# Mutating a minibinder against a Flavobacteriaceae response regulator

The target was a response regulator from Flavobacteriaceae, possibly a single domain of it.

Target sequence: MKPLRNIVLVDDSEVDLFIIKQVVEQFDETIRVVDFSSPVTALEYLKISLHPNNLNHLTRPNVLILDYDMPQCNGFEFLDRLKELEFLDVKGLKIYMLTSAINLIDVNKAKANFYCLDYLSKPLTVEDLHNISIDSRPFLKEYDYQENDINLDVYRREA

Starting binder sequence: MKRSSKEIQELMAAYKELIKSKDPEEFEFFLEELEELMESPDEDDEEAIERILESAEIIFDELFN

The predicted pose of the binder on its target:
Amino acid sequence: MKPLRNIVLVDDSEVDLFIIKQVVEQFDETIRVVDFSSPVTALEYLKISLHPNNLNHLTRPNVLILDYDMPQCNGFEFLDRLKELEFLDVKGLKIYMLTSAINLIDVNKAKANFYCLDYLSKPLTVEDLHNISIDSRPFLKEYDYQENDINLDVYRREA
Amino acid sequence: MKRSSKEIQELMAAYKELIKSKDPEEFEFFLEELEELMESPDEDDEEAIERILESAEIIFDELFN
Repeated sequence: MKPLRNIVLVDDSEVDLFIIKQVVEQFDETIRVVDFSSPVTALEYLKISLHPNNLNHLTRPNVLILDYDMPQCNGFEFLDRLKELEFLDVKGLKIYMLTSAINLIDVNKAKANFYCLDYLSKPLTVEDLHNISIDSRPFLKEYDYQENDINLDVYRREA
Repeated sequence: MKRSSKEIQELMAAYKELIKSKDPEEFEFFLEELEELMESPDEDDEEAIERILESAEIIFDELFN
């Protein structure tokens, strides 16, 4: 299965959603993108699309790009709500947080949140999408709590 | 969610067409227009214009360099 074929975007900025969609299209126009300006609506969509009974690989997302800077429901709060939906099948989902101010991310909360694979600065780039596409890290959070080598090097992105 | 101004919607539509056409001369003209708008931006549009400009500069470099 393609590692980057179906992206869900959650961001309360119309302009940022637009920009991200253009960058994705430039990277690979075959990638499906479903975008939401409302965290509530996004969660309702994920209840359906990530339901264990959804066997349709075309509608099941494999990447979530989540805006940290949502005032009504920031990115960590969104992930908490997603985690409360224990019936969801998230094993094939890679989650990335996107922020305009990466230096303001709470390092302790980032270390405690092992659902998110990486923290990226806006604007999203084609290079970011390339790195996401080759990211082979398993979704480890349910089994690998005892591993001590969690790398949270989010403040030193490759130049 | 508050809807973007008509000017911002026009800029986004123009940017989308430039990414499709990949015409470097038209793309440079668009960047110059965005830079000029940033000299005296409408207060309500300033952040949006800045984000479009940042993205367009990066995409221009990726397309033509």

All structures and binding outcomes here were predicted by computation rather than measured.

## Trial 1: K16N

K16N replaced a lysine in the binder's first helix that lay against target F18 and Q22. Predicted binding after this mutation was far worse than that of the parent, here the starting design. The variant could not be placed reliably on the target. Asparagine is short and a poor helix former, so it probably could not stand in for lysine's long hydrocarbon stem.

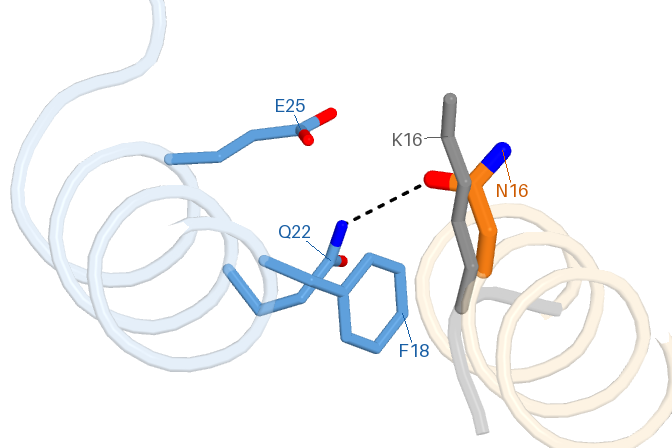
K16N near target F18, Q22 and E25, with the old side chain gray, the new one orange and target residues blue. Only one of the repeated predictions is pictured each time, with dashes for its possible hydrogen bonds; only those that persist from model to model count as bonds in the text.

## Trial 2: M12W and Y15V

These mutations also fell in helix 1, where binder M12 touched target V15 and F18, and binder Y15 touched F18. Modelled binding suffered, and no trustworthy binding geometry emerged. Tryptophan may have crowded this hydrophobic patch, or valine may have left it uncovered, but the two effects could not be separated.

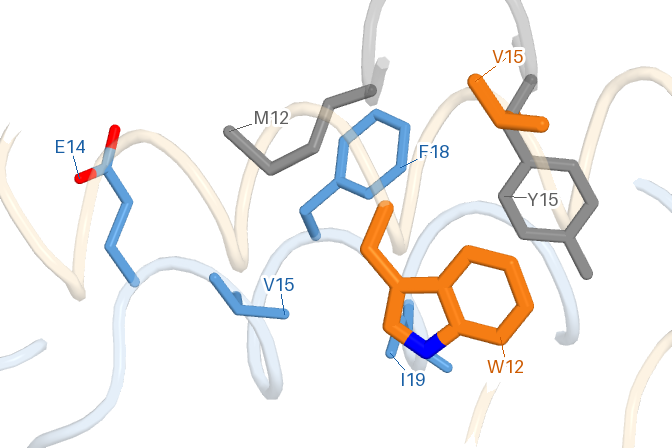
M12W and Y15V laid onto the parent's pose, near target E14, V15, F18 and I19.

## Trial 3: K2E

K2E reversed a charge in the binder's N-terminal loop, where the lysine only grazed target E14. It made for an essentially unchanged binder in the predictions, and the parent was retained. The glutamate grazed E14 too, while binder I58 lost contact with target T125. Position 2 was probably too peripheral for its charge to matter much.

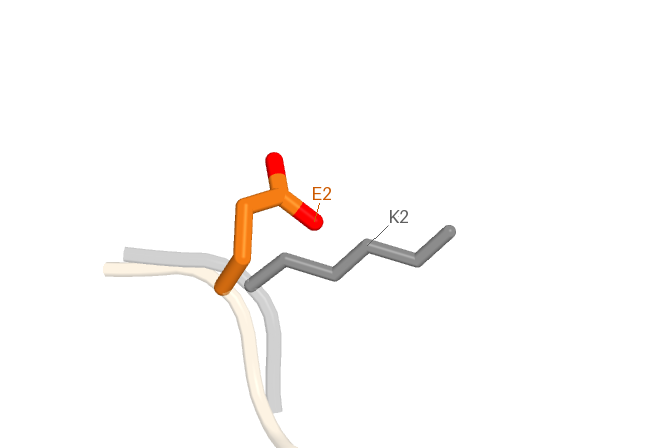
K2E, with no target residue close enough to be drawn.

## Trial 4: M1T

M1T shortened the binder's first residue, which rested on target E14 and S37. Computed binding was on par with that of the parent, which stayed in place. Threonine made no lasting contact with the target, suggesting that the methionine's contacts had been worth little, as is common at a flexible chain end.

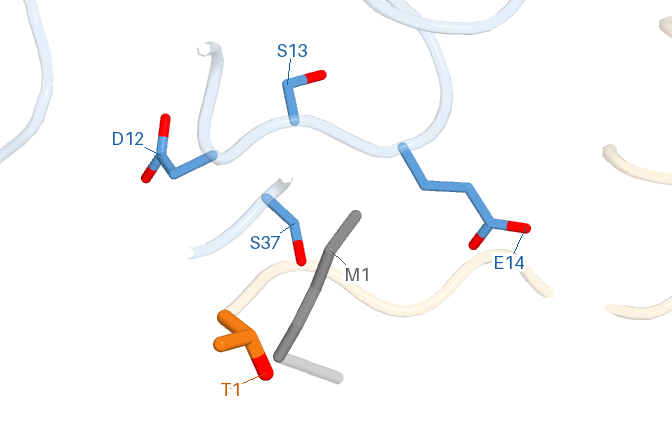
M1T near target D12, S13, E14 and S37.

## Trial 5: R51E and E62D

In the binder's third helix, R51 formed a salt bridge with target D16 while lying near the positive target K122, and E62 leaned on target V126. With R51E and E62D, predicted binding suffered severely, and the complex could not be modelled with confidence. Facing D16 with another acid plausibly turned attraction into repulsion, although the shorter reach of D62 may also have contributed.

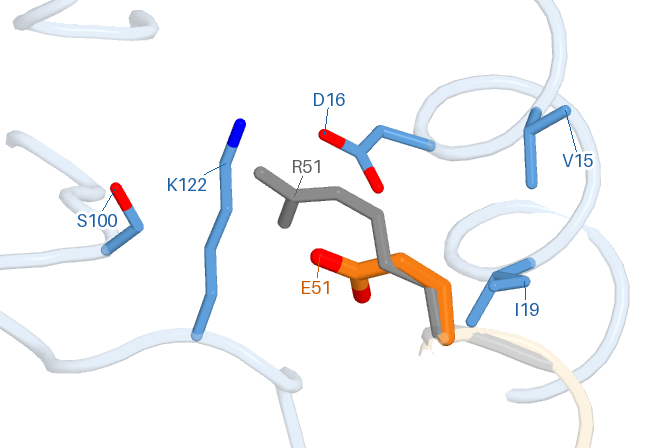
R51E laid onto the parent's pose, near target V15, D16, I19, S100 and K122.

## Trial 6: S4P

S4P removed a binder loop serine that hydrogen-bonded to target E14 through both backbone and side chain. It made for a better predicted binder, which became the parent. Proline packed against E14 instead, and target V15 exchanged its contact with binder M12 for one with binder A48. A stiffer loop and a nonpolar contact may have outweighed hydrogen bonds for which water readily competes.

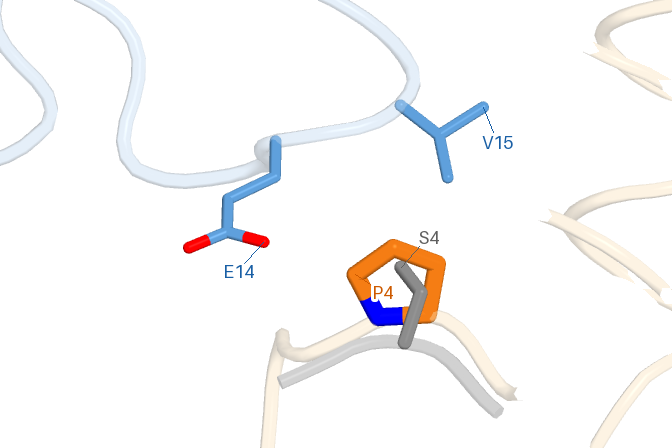
S4P beside target E14 and V15.

## Trial 7: K16A

K16A trimmed the binder lysine spanning target F18 and Q22 to a methyl group. Binding was predicted to be worse than that of the parent. Alanine still touched F18 but no longer reached Q22. Since alanine suits helices well, side-chain length seemed to matter here, consistent with the asparagine result.

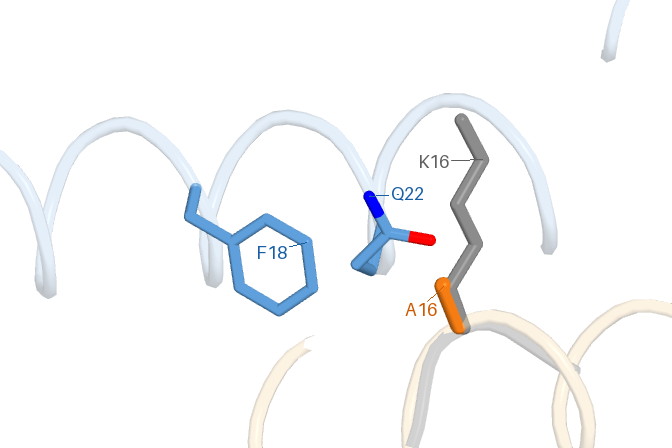
K16A beside target F18 and Q22.

## Trial 8: M1S and R51K

M1S changed a binder residue that by now had no stable target contact, and R51K changed the arginine paired with target D16. Modelled binding improved greatly, and both mutations were carried forward. S1 remained free of steady contacts. K51 kept the salt bridge and packed against target V15 and D16, while binder I52 gained contact with target I19. These contacts suggested that the slimmer lysine fitted better, though neither mutation was tested alone.

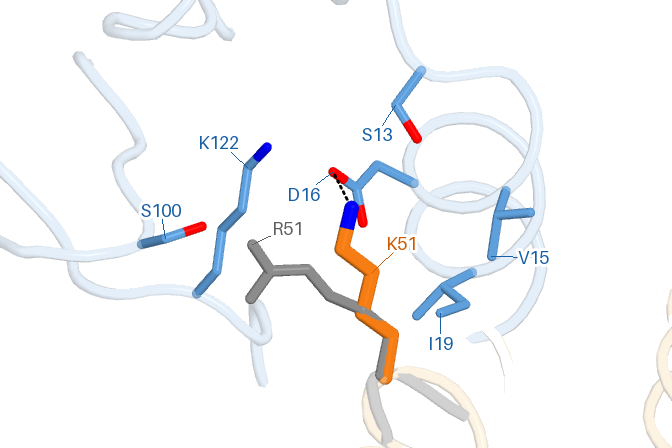
R51K among target S13, V15, D16, I19, S100 and K122.

## Trial 9: Y15A and E54Y

Binder Y15 lay against target F18 and Q22, and binder E54 against target P123. Together, Y15A and E54Y made for a much worse binder in the predictions. A15 lost hold of the target, and Y54 merely brushed target K122. Neighboring contacts shifted, with binder I58 leaving target T125 and binder K51 approaching the like-charged K122. Either the missing ring at 15 or the added bulk at 54 could have been responsible.

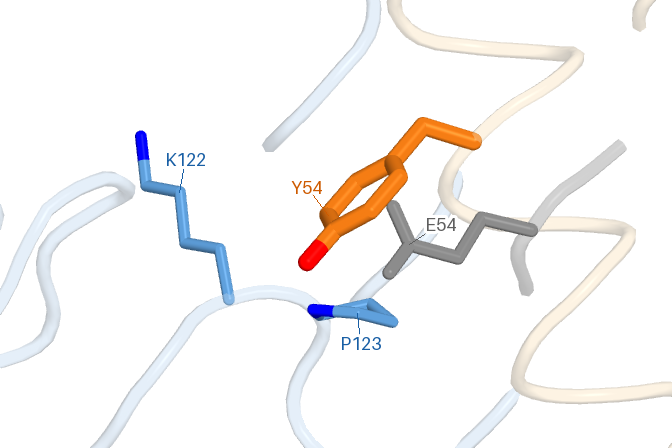
E54Y near target K122 and P123.

## Trial 10: K20R and E62Q

Binder K20 scarcely reached target E25, whereas binder E62 packed against target V126 and hydrogen-bonded to its backbone. Computed binding after K20R and E62Q was worse than that of the parent. R20 found no steady partner, and Q62 kept the packing without the hydrogen bond. A carboxylate accepts a backbone NH more strongly than an amide does, which may explain the decline, though K20R could not be excluded.

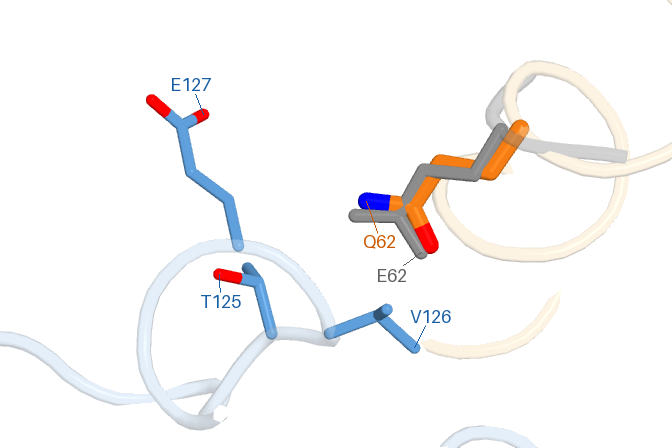
E62Q near target T125, V126 and E127.

## Trial 11: K16I and E62W

K16I and E62W put hydrophobic residues in place of the binder lysine on target F18 and Q22 and the glutamate bonded to target V126. Predicted binding suffered heavily. I16 touched only F18. W62 spread over target Q26, F27 and V126 and hydrogen-bonded to the backbone of Q26, but lost the bond to V126. The broader contact apparently did not repay the combined losses at the two positions.

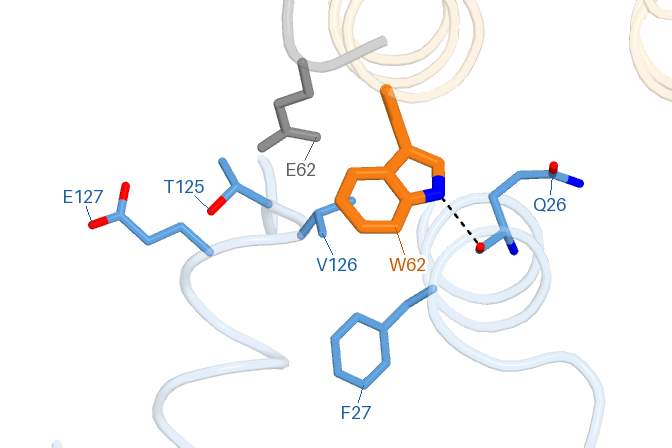
E62W among target Q26, F27, T125, V126 and E127.

## Trial 12: K51Y

K51Y replaced the binder lysine that touched target V15 and formed the salt bridge with D16. It made for a far worse predicted binder. Tyrosine packed against target D16, I19 and P123, but the salt bridge was gone. This single mutation suggested that covering D16 with a neutral ring was no substitute for pairing its charge.

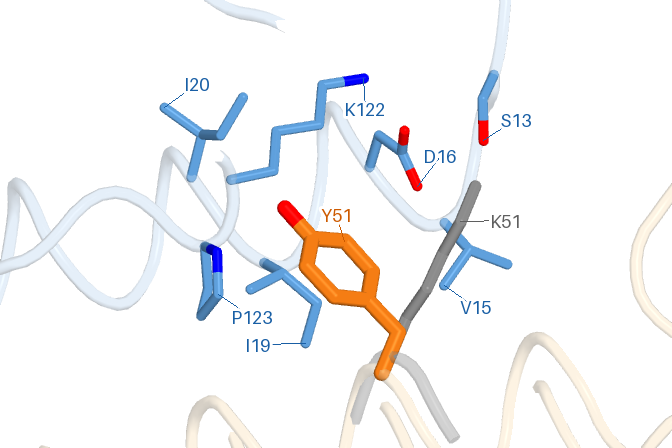
K51Y among target S13, V15, D16, I19, I20, K122 and P123.

## Trial 13: S55A

S55A removed the hydroxyl from a binder serine in faint contact with target I19, V23 and P123. Modelled binding was on par with that of the parent, and the mutation was not kept. Alanine packed against target I19 and P123, but binder I52 lost target I19, and binder I19 lost target Q26. The gains and losses may have cancelled.

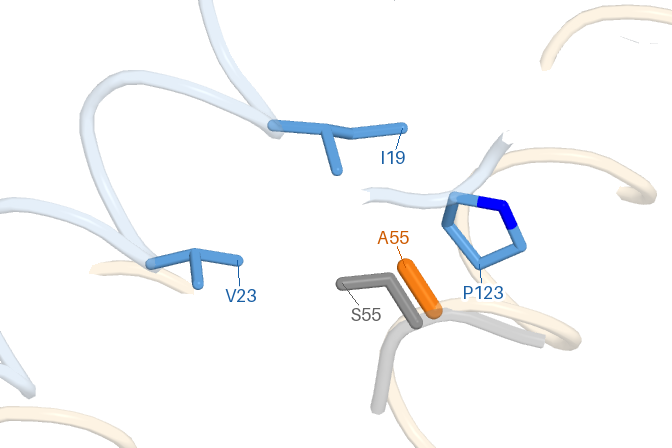
S55A beside target I19, V23 and P123.

## Trial 14: E54Y and E62M

E54Y and E62M replaced two binder glutamates, the first resting on target P123 and the second bonded to the backbone of target V126. Computed binding suffered greatly. Both new residues still packed against those partners, but methionine could not keep the hydrogen bond. As in the other trial containing Y54, binder I58 left target T125. Bulk at 54 and the missing bond at 62 were both plausible causes.

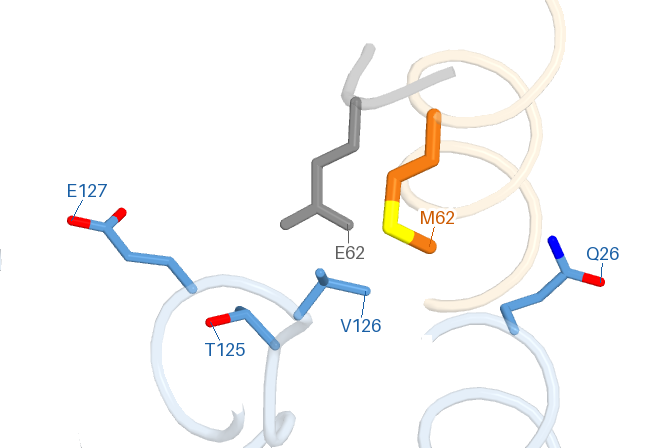
E62M near target Q26, T125, V126 and E127.

## Trial 15: K2E and K51R

K2E altered a binder lysine that skimmed target D12 and E14, and K51R restored arginine where lysine engaged target V15 and D16. The pair made for a worse binder in the predictions. E2 remained marginal. R51 kept the salt bridge but lost V15 and sat near the positive target K122. Because K2E had been neutral on the starting design, the arginine was the likelier cause.

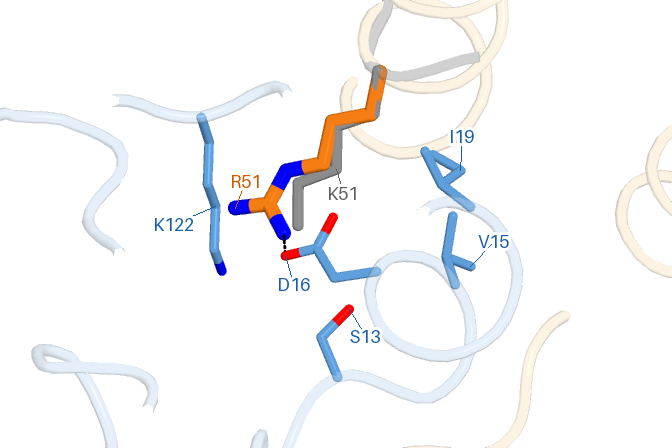
K51R among target S13, V15, D16, I19 and K122.

## Trial 16: I19L

I19L changed a residue in binder helix 1 that lay against target Q26. Predicted binding was better than that of the parent, and the variant took its place. Leucine packed against target Q22 and Q26, and its backbone hydrogen-bonded to Q26. Binder S55 settled onto target I19, while binder Y15, I52 and L63 each lost a contact. Moving the branch away from the backbone probably let this residue sit better against the two glutamines.

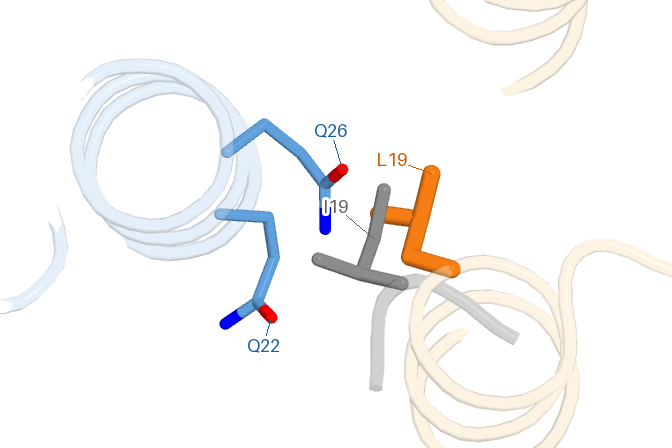
I19L beside target Q22 and Q26.

## Trial 17: A48D and E54D

A48D and E54D introduced aspartates into binder helix 3, where A48 touched target V15 and E54 touched target P123. Modelled binding improved, and both mutations were kept. The aspartates retained those same partners, so their own contacts did not explain the gain. Binder E62 acquired a second backbone hydrogen bond, to target E127, perhaps through a small shift of the helix, but neither mutation could be credited alone.

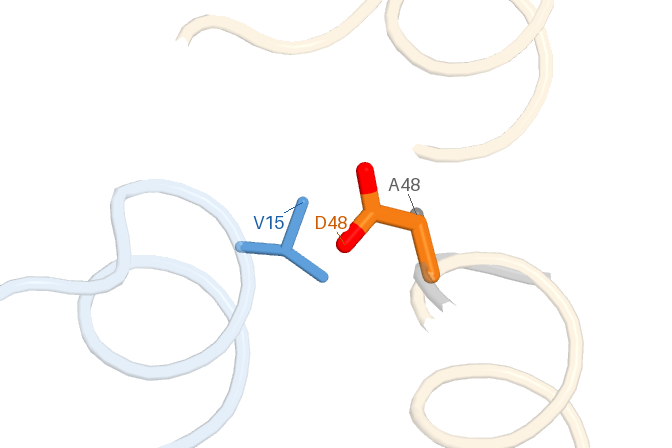
A48D beside target V15.

## The final design

The best design overall carried M1S, S4P, I19L, A48D, R51K and E54D. It was predicted to bind far better than the starting design, with a confidently modelled interface.

Final binder sequence: SKRPSKEIQELMAAYKELLKSKDPEEFEFFLEELEELMESPDEDDEEDIEKILDSAEIIFDELFN

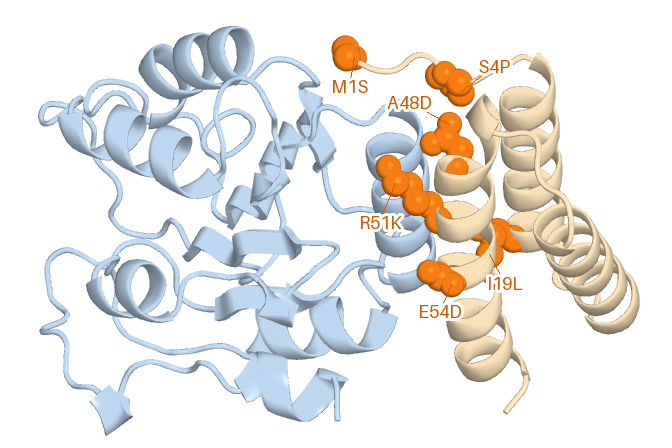
The final complex, with the target pale blue, the binder pale orange and side chains that differ from the start as orange spheres.

## What this target wants from a binder

The predictions favored a positive charge at binder position 51, opposite target D16. Lysine looked best, and in the final model it also packed against target V15 and hydrogen-bonded to S13. At binder position 62 they favored glutamate, which bonded to the backbone of target V126 and E127. Every variant replacing it fared worse, though each carried a second mutation.

Along helix 1, the predictions favored a long side chain at 16, spanning target F18 and Q22, and leucine at 19, against Q22 and Q26. Binder M12 also covered F18, and proline at 4 suited target E14 and V15. Along helix 3, aspartates at 48 and 54 were favored as a pair, serine or alanine served at 55, and binder I58 and I59 lay against target P123, T125 and V23. Positions 1 and 2 appeared tolerant.

The predictions argued against shortening binder K16 or giving up the charge at 51 and, less directly, against tyrosine at 54 or disturbing M12 and Y15 together. Larger aromatic side chains never improved predicted binding, even when they touched more of the target.